Reshaping a minibinder against MobC

The surface our binder covers is mostly helical, with a short loop along one stretch, and it mixes phenylalanines and leucines with lysines, asparagine and glutamines. It belongs to MobC, a plasmid mobilization relaxosome protein from Methylococcaceae.

Here is the target: MTQPLSKRLNFRIDETTYDAFEAKVSAANLTRSEFFRDIILNNRTQVVARKITTDHTKQALFFLNKTSNNINQLAKAANTAQQAGKITDKLYISVLESLDKQNQLLQAFLDHVN

And here is the starting binder, 91 residues long: SLKKILKANDKYSELLSKTIDSGSSDDLIELEDYVADLLKENNPDMYEEFIEVMKEIDDSEDEDLTEESKNILKMVMIHPFFVQLLLSLMQ

The two are predicted to dock like this:
Amino acid sequence: MTQPLSKRLNFRIDETTYDAFEAKVSAANLTRSEFFRDIILNNRTQVVARKITTDHTKQALFFLNKTSNNINQLAKAANTAQQAGKITDKLYISVLESLDKQNQLLQAFLDHVN
Amino acid sequence: SLKKILKANDKYSELLSKTIDSGSSDDLIELEDYVADLLKENNPDMYEEFIEVMKEIDDSEDEDLTEESKNILKMVMIHPFFVQLLLSLMQ
Repeated sequence: MTQPLSKRLNFRIDETTYDAFEAKVSAANLTRSEFFRDIILNNRTQVVARKITTDHTKQALFFLNKTSNNINQLAKAANTAQQAGKITDKLYISVLESLDKQNQLLQAFLDHVN
Repeated sequence: SLKKILKANDKYSELLSKTIDSGSSDDLIELEDYVADLLKENNPDMYEEFIEVMKEIDDSEDEDLTEESKNILKMVMIHPFFVQLLLSLMQ
């Protein structure tokens, strides 16, 4: 028995890619989920990663680590202020949402350069 | 250059941690001035936006914003400007 199916993937793809996907699924006589799982787990095709030089990769990883630490420090400072009654719950939630959005934008940038 | 970018990030992180640890308005001013100087030198349009945002927080008449709340808001808003500046310099 395989693991239960508990996760959903949602994204959009162009028509050419969709037509190729459906053709491959149909030819394999598999469900879409089975086909996707087989490709991922059996690792028979390697996705070519966008190249970063070794220096750029180290730069990106170091920058990600330092920026994540700064975001964590800001979240801790906001939480400490909220627990001490120094900022409202409304402001605290807004700060956390802003920091989460900043982290998402940074991650999207790092995915793009990688 | 890469070395310049890494030094700027180290200095920023130092100033941010110092400001968070002290809660000092003087330390926040030092952090704000550092980011303002880097923006003015490297991205004048972003500098103008940064100054406007800092002024809007400082000048806010919202009764729910204490001085400490304004300081926290400023630190939270300074960070995305610095991150965007560094990302632009990496290109």

All the structures are computer models, and every effect on binding is predicted from them rather than measured. Mutations are always in the binder, and each variant is built on the running best, which at first is the starting design.

1. We mutate Leu16 to Phe, Glu68 to Leu and Ser69 to Thr. Leu16, in the first helix, lies against target Asn70 and Leu74. In the fourth helix, Glu68 touches target Lys86 and Ser69 hydrogen-bonds to that lysine's backbone. So mutated, the binder is predicted to bind less strongly. The model cannot place it reliably, so we have no new contacts to interpret.

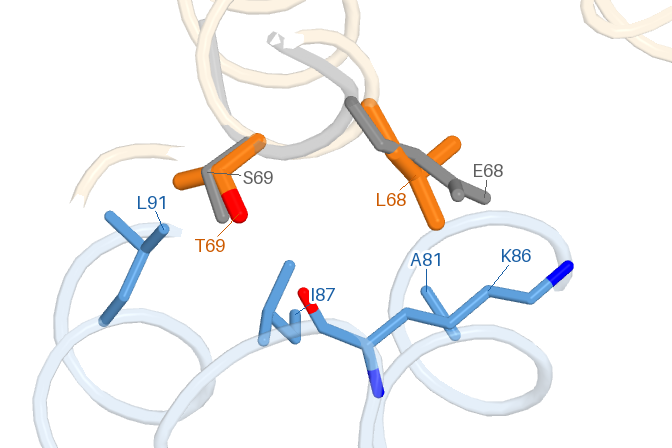
Ser69 to Thr and Glu68 to Leu, overlaid on the earlier pose near target Lys86, Ile87 and Leu91, with old side chains gray, new ones orange and target residues blue. Each close-up shows one of several predicted models, with close polar atoms joined by dashes; some don't hold up in repeat predictions, and the text doesn't count them.

2. Now Leu16 to His alone, beside target Asn70 and Leu74. This variant is expected to fall short of the running best. Its pose is uncertain, but a polar ring may be a poor partner for the target's leucine.

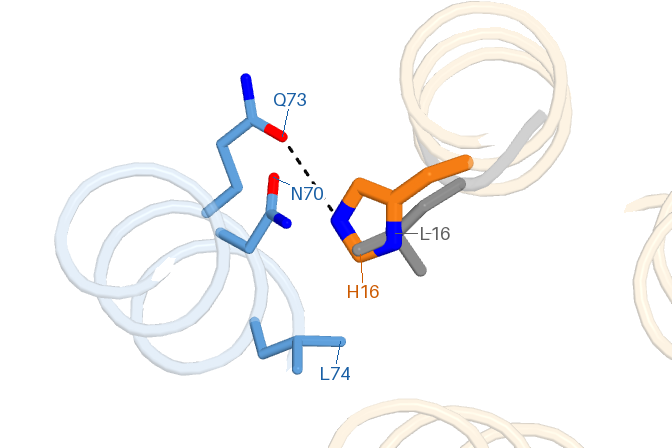
Leu16 to His, with target Asn70, Gln73 and Leu74.

3. Next come Ser17 to Gln, Ile20 to Trp and Glu68 to Gln. Ser17 hydrogen-bonds to target Gln73, Ile20 meets target Gln73, Leu74 and Ala77, and Glu68 touches target Lys86. The prediction is a probable impairment. No dependable pose emerges; crowding by the larger side chains on the first helix is only a guess.

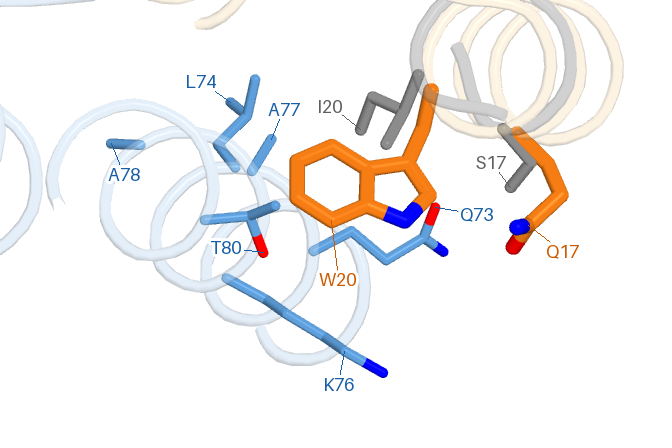
Ile20 to Trp and Ser17 to Gln, overlaid on the earlier pose near target Gln73, Leu74 and Ala77.

4. Along the fourth helix we try Pro80 to Tyr, Gln84 to His and Leu87 to Ile. Pro80 touches target Gln102, Gln84 has no lasting partner, and Leu87 meets target Phe63 and Phe109. The computed verdict is a gain, and all three carry forward. Tyr80 adds a backbone hydrogen bond to target Gln102, His84 reaches target Leu105, and Ile87 sits against target Leu105 and Phe109. Covering that leucine may help, as may removing a proline from a helix, but we cannot divide the credit.

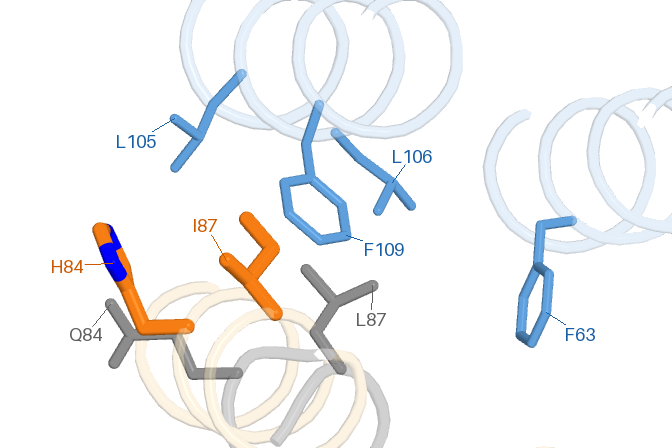
Leu87 to Ile and Gln84 to His, with target Phe63, Leu105 and Phe109.

5. Here we have Ser13 to Ala and, in a loop, Thr66 to Asn. The serine hydrogen-bonds to target Asn70, the threonine to the backbone of target Lys86. Against the running best, predicted binding is judged better, and we keep both. Asn66 preserves the backbone bond, while Ala13 only grazes target Asn70. Alanine's liking for helices might offset its lost bond, though neither mutation is tested alone.

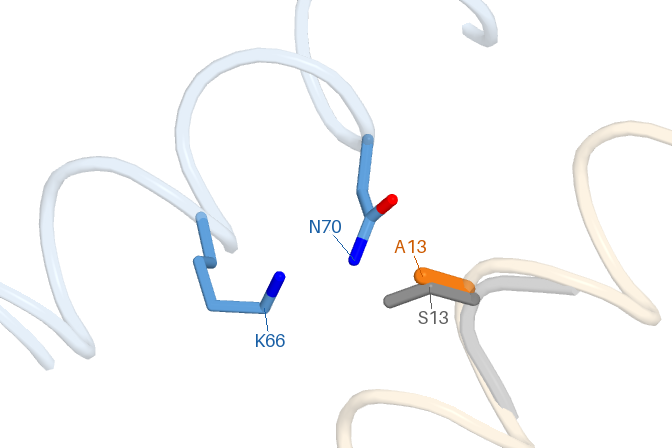
Ser13 to Ala, with target Lys66 and Asn70.

6. We change Asn9 to Thr, where the first helix now rests on target Phe63. By the model's reckoning this is a stronger binder, and it becomes the running best. The partner is unchanged, so the contacts explain little; perhaps threonine's methyl group suits the aromatic ring better than an amide does.

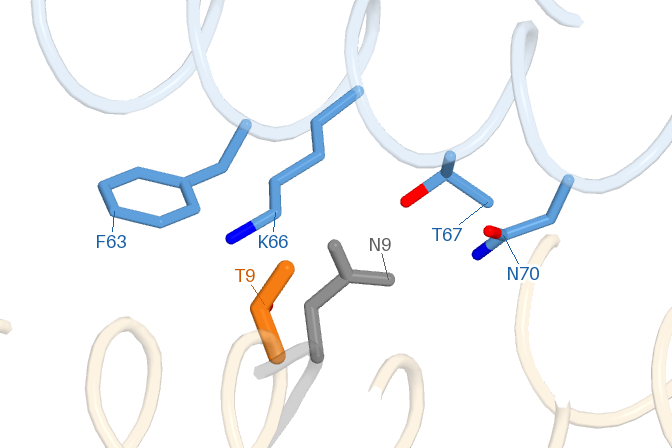
Asn9 to Thr, with target Phe63, Lys66, Thr67 and Asn70.

7. Take Leu2 to Ile, Leu16 to Ile and Ser69 to Tyr. Leu2 touches target His56, Leu16 touches target Asn70, and Ser69 brushes target Lys86, Ile87 and Leu91. With these mutations, the binder is predicted to bind far less strongly. The model finds no trustworthy placement, leaving the cause open.

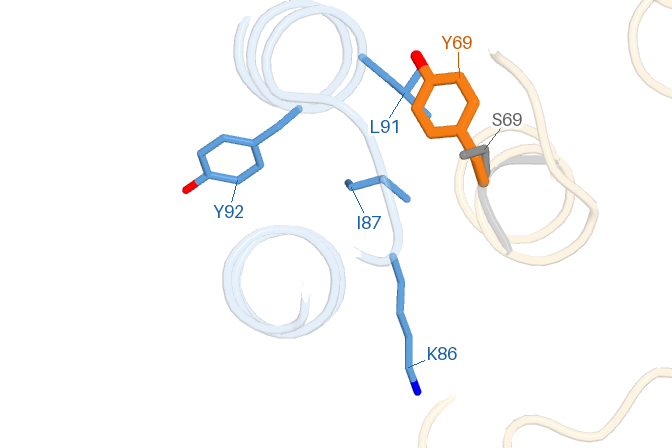
Ser69 to Tyr, overlaid on the earlier pose near target Lys86, Ile87, Leu91 and Tyr92.

8. This variant has Leu2 to Tyr, Ser17 to Asp and Val76 to Phe. Leu2 meets target His56 and Ser17 bonds to target Gln73. Val76, in the fourth helix, nestles against target Val95 and Leu99, its backbone bonded to target Gln102. We expect it to fall far short of the running best. The pose is unreliable, though phenylalanine could be too large for the valine's niche.

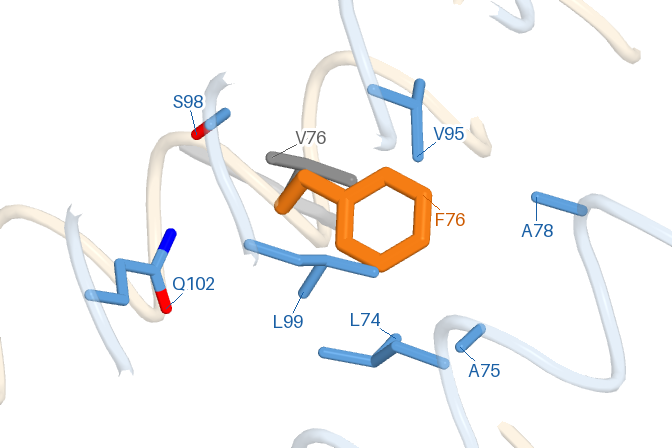
Val76 to Phe, with target Leu74, Val95, Leu99 and Gln102.

9. At the binder's very end we mutate Gln91 to Tyr, where the glutamine leans on target Phe109. The model points to a probable impairment. Yet the tyrosine keeps that contact and also touches and hydrogen-bonds to target His112, so the contacts do not account for the result.

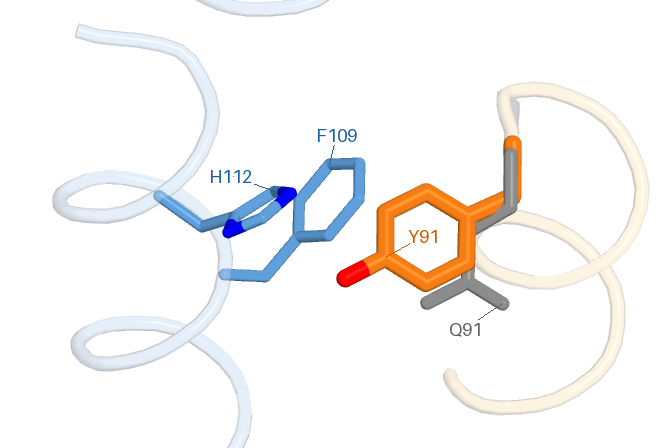
Gln91 to Tyr, with target Phe109 and His112.

10. Around the binder's loop we make Leu65 to Lys, Asn66 to Met and Glu68 to Asp. Leu65 covers target Leu91, Asn66 bonds to the backbone of target Lys86, and Glu68 touches that lysine. The computed verdict is a large loss. Lys65 has no steady partner, Met66 touches target Lys86 and Ile87 without the bond, and Asp68 forms a salt bridge with target Lys86. That bridge apparently cannot repay the lost hydrophobic contact and hydrogen bond.

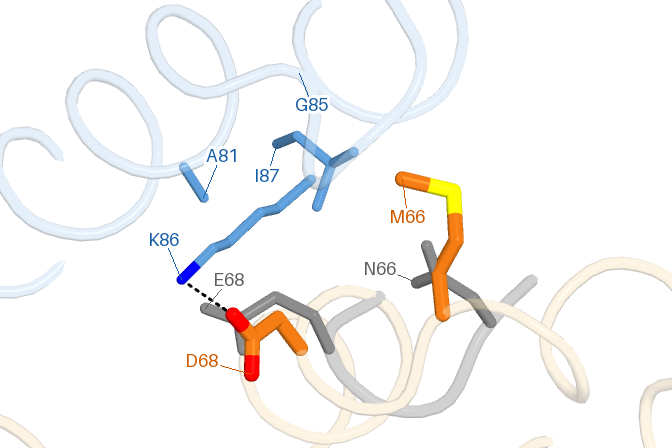
Glu68 to Asp and Asn66 to Met, with target Gly85, Lys86 and Ile87.

11. Now binder Ile87 to Thr, where the isoleucine lies against target Leu105 and Phe109. Compared with the running best, modelled binding is worse. Thr87 touches target Phe63 and Phe109 but leaves Leu105, and binder Tyr80 loses its backbone bond to target Gln102. A smaller, polar side chain probably serves this greasy patch poorly.

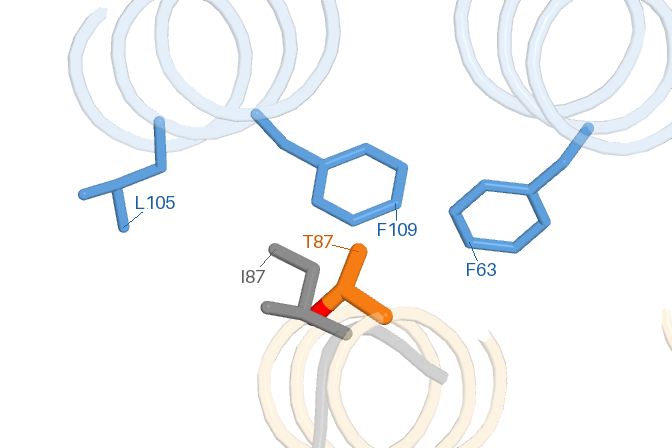
Ile87 to Thr, with target Phe63, Leu105 and Phe109.

12. We try Asn66 to Glu, at the loop's hydrogen bond to the backbone of target Lys86. The model reckons this a weaker binder. Glu66 makes no lasting contact, although binder Ser69 picks up a bond to that backbone. The position seems to want a hydrogen-bond donor, which asparagine and threonine offer and glutamate does not.

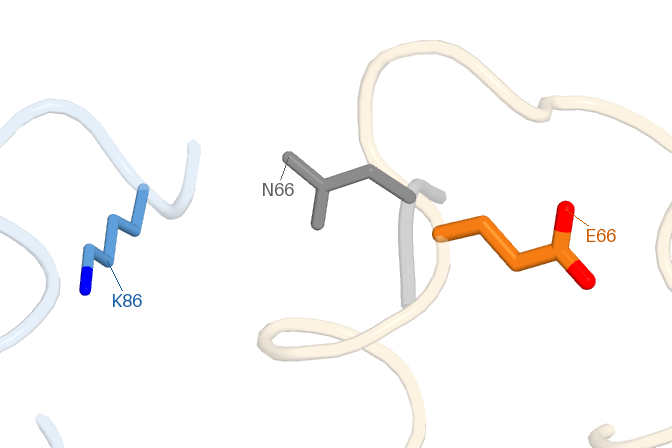
Asn66 to Glu, with target Lys86.

13. Next is His79 to Asn, in the fourth helix, where the ring touches target Asn70, Ile71 and Leu74. Mutated this way, the binder is predicted to bind far more strongly, and we carry it forward. Asn79 stays against target Leu74 and hydrogen-bonds to target Gln102, while binder Tyr80 gives up its backbone bond there. The compact amide likely fits better and pairs well with the glutamine.

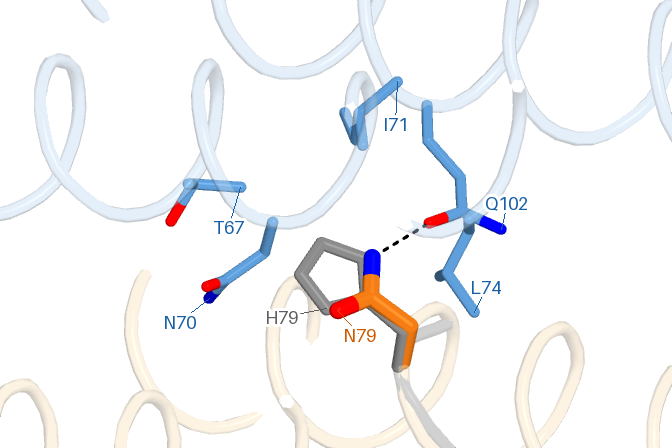
His79 to Asn, with target Asn70, Ile71, Leu74 and Gln102.

14. We pair Glu68 to Asp with Val83 to Leu. The glutamate touches target Lys86, and the valine, in the fourth helix, touches target Leu105. The variant is expected to roughly equal the running best, which stays in place. Asp68 still meets the lysine, and Leu83 extends to target Phe63 and Gln102. Binder Ile5 and Met90 both lose target Gln59, so the changes may cancel.

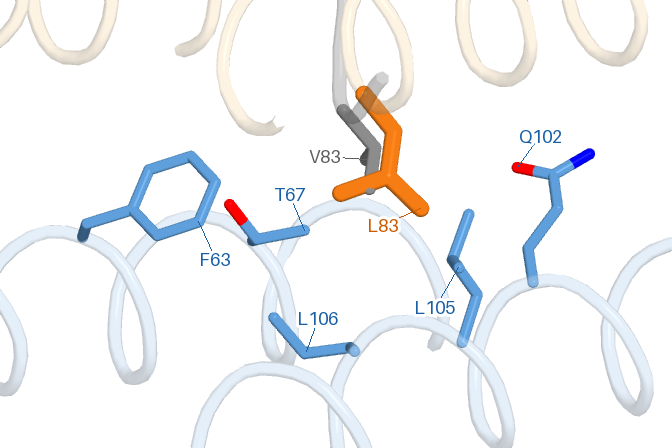
Val83 to Leu, with target Phe63, Gln102 and Leu105.

15. Now Leu2 to Phe, Ala13 back to Ser, and Val83 to Ile. Leu2 touches target Gln59, Ala13 skims target Lys66 and Asn70, and Val83 meets target Leu105. The forecast is a probable improvement, and all three are kept. Phe2 spreads over target Asp55, Lys58 and Gln59, Ser13 again bonds to target Asn70, and Ile83 contacts target Phe63, Thr67, Gln102 and Leu105. Fuller packing is a plausible reason, though no mutation is isolated.

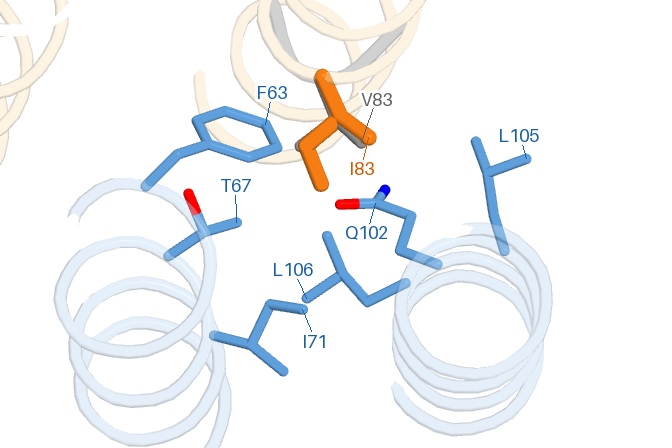
Val83 to Ile, with target Phe63, Thr67, Gln102 and Leu105.

16. We combine Leu16 to Phe with Ile87 to Leu. Leu16 rests on target Asn70 and Leu74, and binder Ile87 on target Phe63, Leu105 and Phe109. The computed verdict is a loss. Both replacements keep those partners, but binder Phe2 leaves target Asp55 and Lys58, and binder Ile5 leaves target Gln59. The altered shapes may shift the first helix.

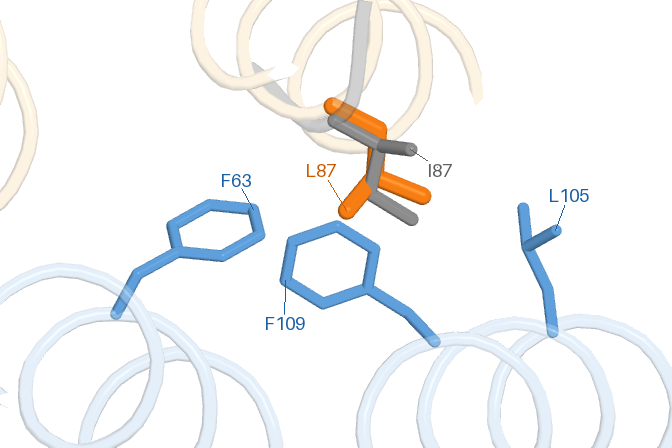
Ile87 to Leu, with target Phe63, Leu105 and Phe109.

17. Here are Ser1 to Gly, Tyr12 to Pro and Asp64 to Ser. Ser1 and Tyr12 only graze target Gln59 and Asn70 respectively, while Asp64, in the loop, touches target Thr88. Predicted binding is judged worse than the running best's. Gly1 and Pro12 hold no steady contact, Ser64 scarcely reaches the threonine, and binder Phe2 and Ile5 lose contacts. Proline may be disrupting the first helix.

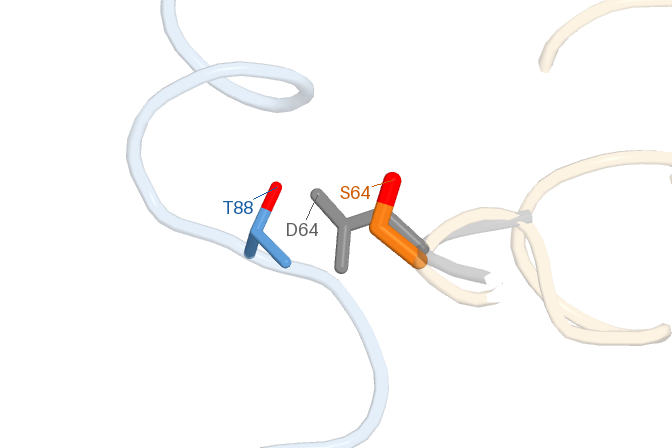
Asp64 to Ser, with target Thr88.

18. In the first helix we make Phe2 to Leu, Ile5 to Trp and Leu16 to Tyr. Phe2 covers target Asp55, Lys58 and Gln59, Ile5 touches target Gln59, and Leu16 meets target Asn70 and Leu74. By the model's reckoning, this binder is weaker. Leu2 retains only target Gln59, Trp5 moves to target Phe63, and Tyr16 loses target Leu74. Binder Ser13 also loses its hydrogen bond, suggesting a less well seated helix.

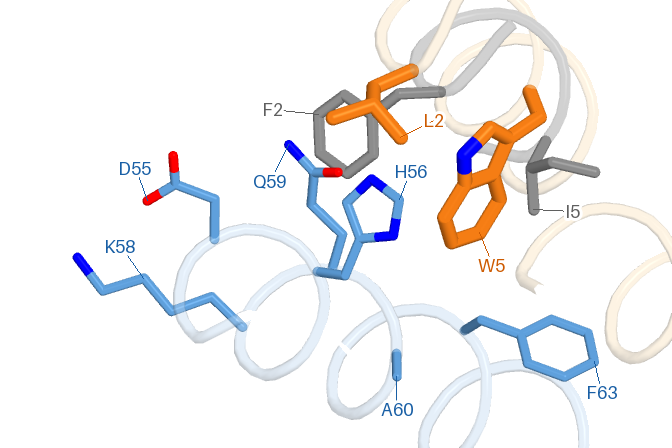
Phe2 to Leu and Ile5 to Trp, with target Asp55, Lys58, Gln59 and Phe63.

The best design overall is variant 15: SFKKILKATDKYSELLSKTIDSGSSDDLIELEDYVADLLKENNPDMYEEFIEVMKEIDDSEDEDLNEESKNILKMVMINYFFIHLLISLMQ

Its modelled interface is confident, and it is predicted to bind far better than the start. It carries Phe2, Thr9, Asn66, Asn79, Tyr80, Ile83, His84 and Ile87.

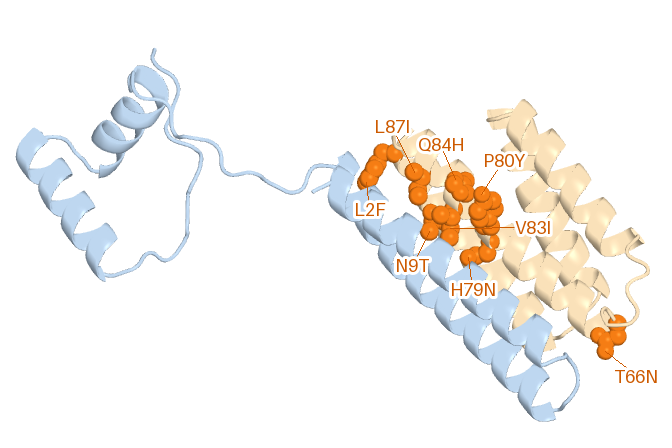
The final complex, with the target pale blue, the binder pale orange and side chains that differ from the start as orange spheres.

So what does this target want? The predictions favor covering its Phe63, Leu105 and Phe109 with hydrophobic side chains, here binder Ile83, Leu86, Ile87 and Met90, with Thr9 alongside. They favor a small amide at binder position 79, facing target Gln102, and a hydrogen-bond donor at 66 for the backbone of target Lys86. The best model also keeps binder Leu16 on target Leu74, Leu65 on target Leu91 and Val76 on target Val95 and Leu99, with serines at 13 and 17 bonding to target Asn70 and Gln73. Binder Phe2, Tyr80 and His84 are supported only as parts of combinations.

The predictions argue against binder His16, Glu66, Thr87 and Tyr91, each tested alone. Every variant replacing binder Leu16 fares worse, and the aromatics tried at 5, 20, 69 and 76 appear only in losing combinations. Above all, the predictions favor side chains whose size and polarity match the surface they face, since an added contact does not by itself make a better design.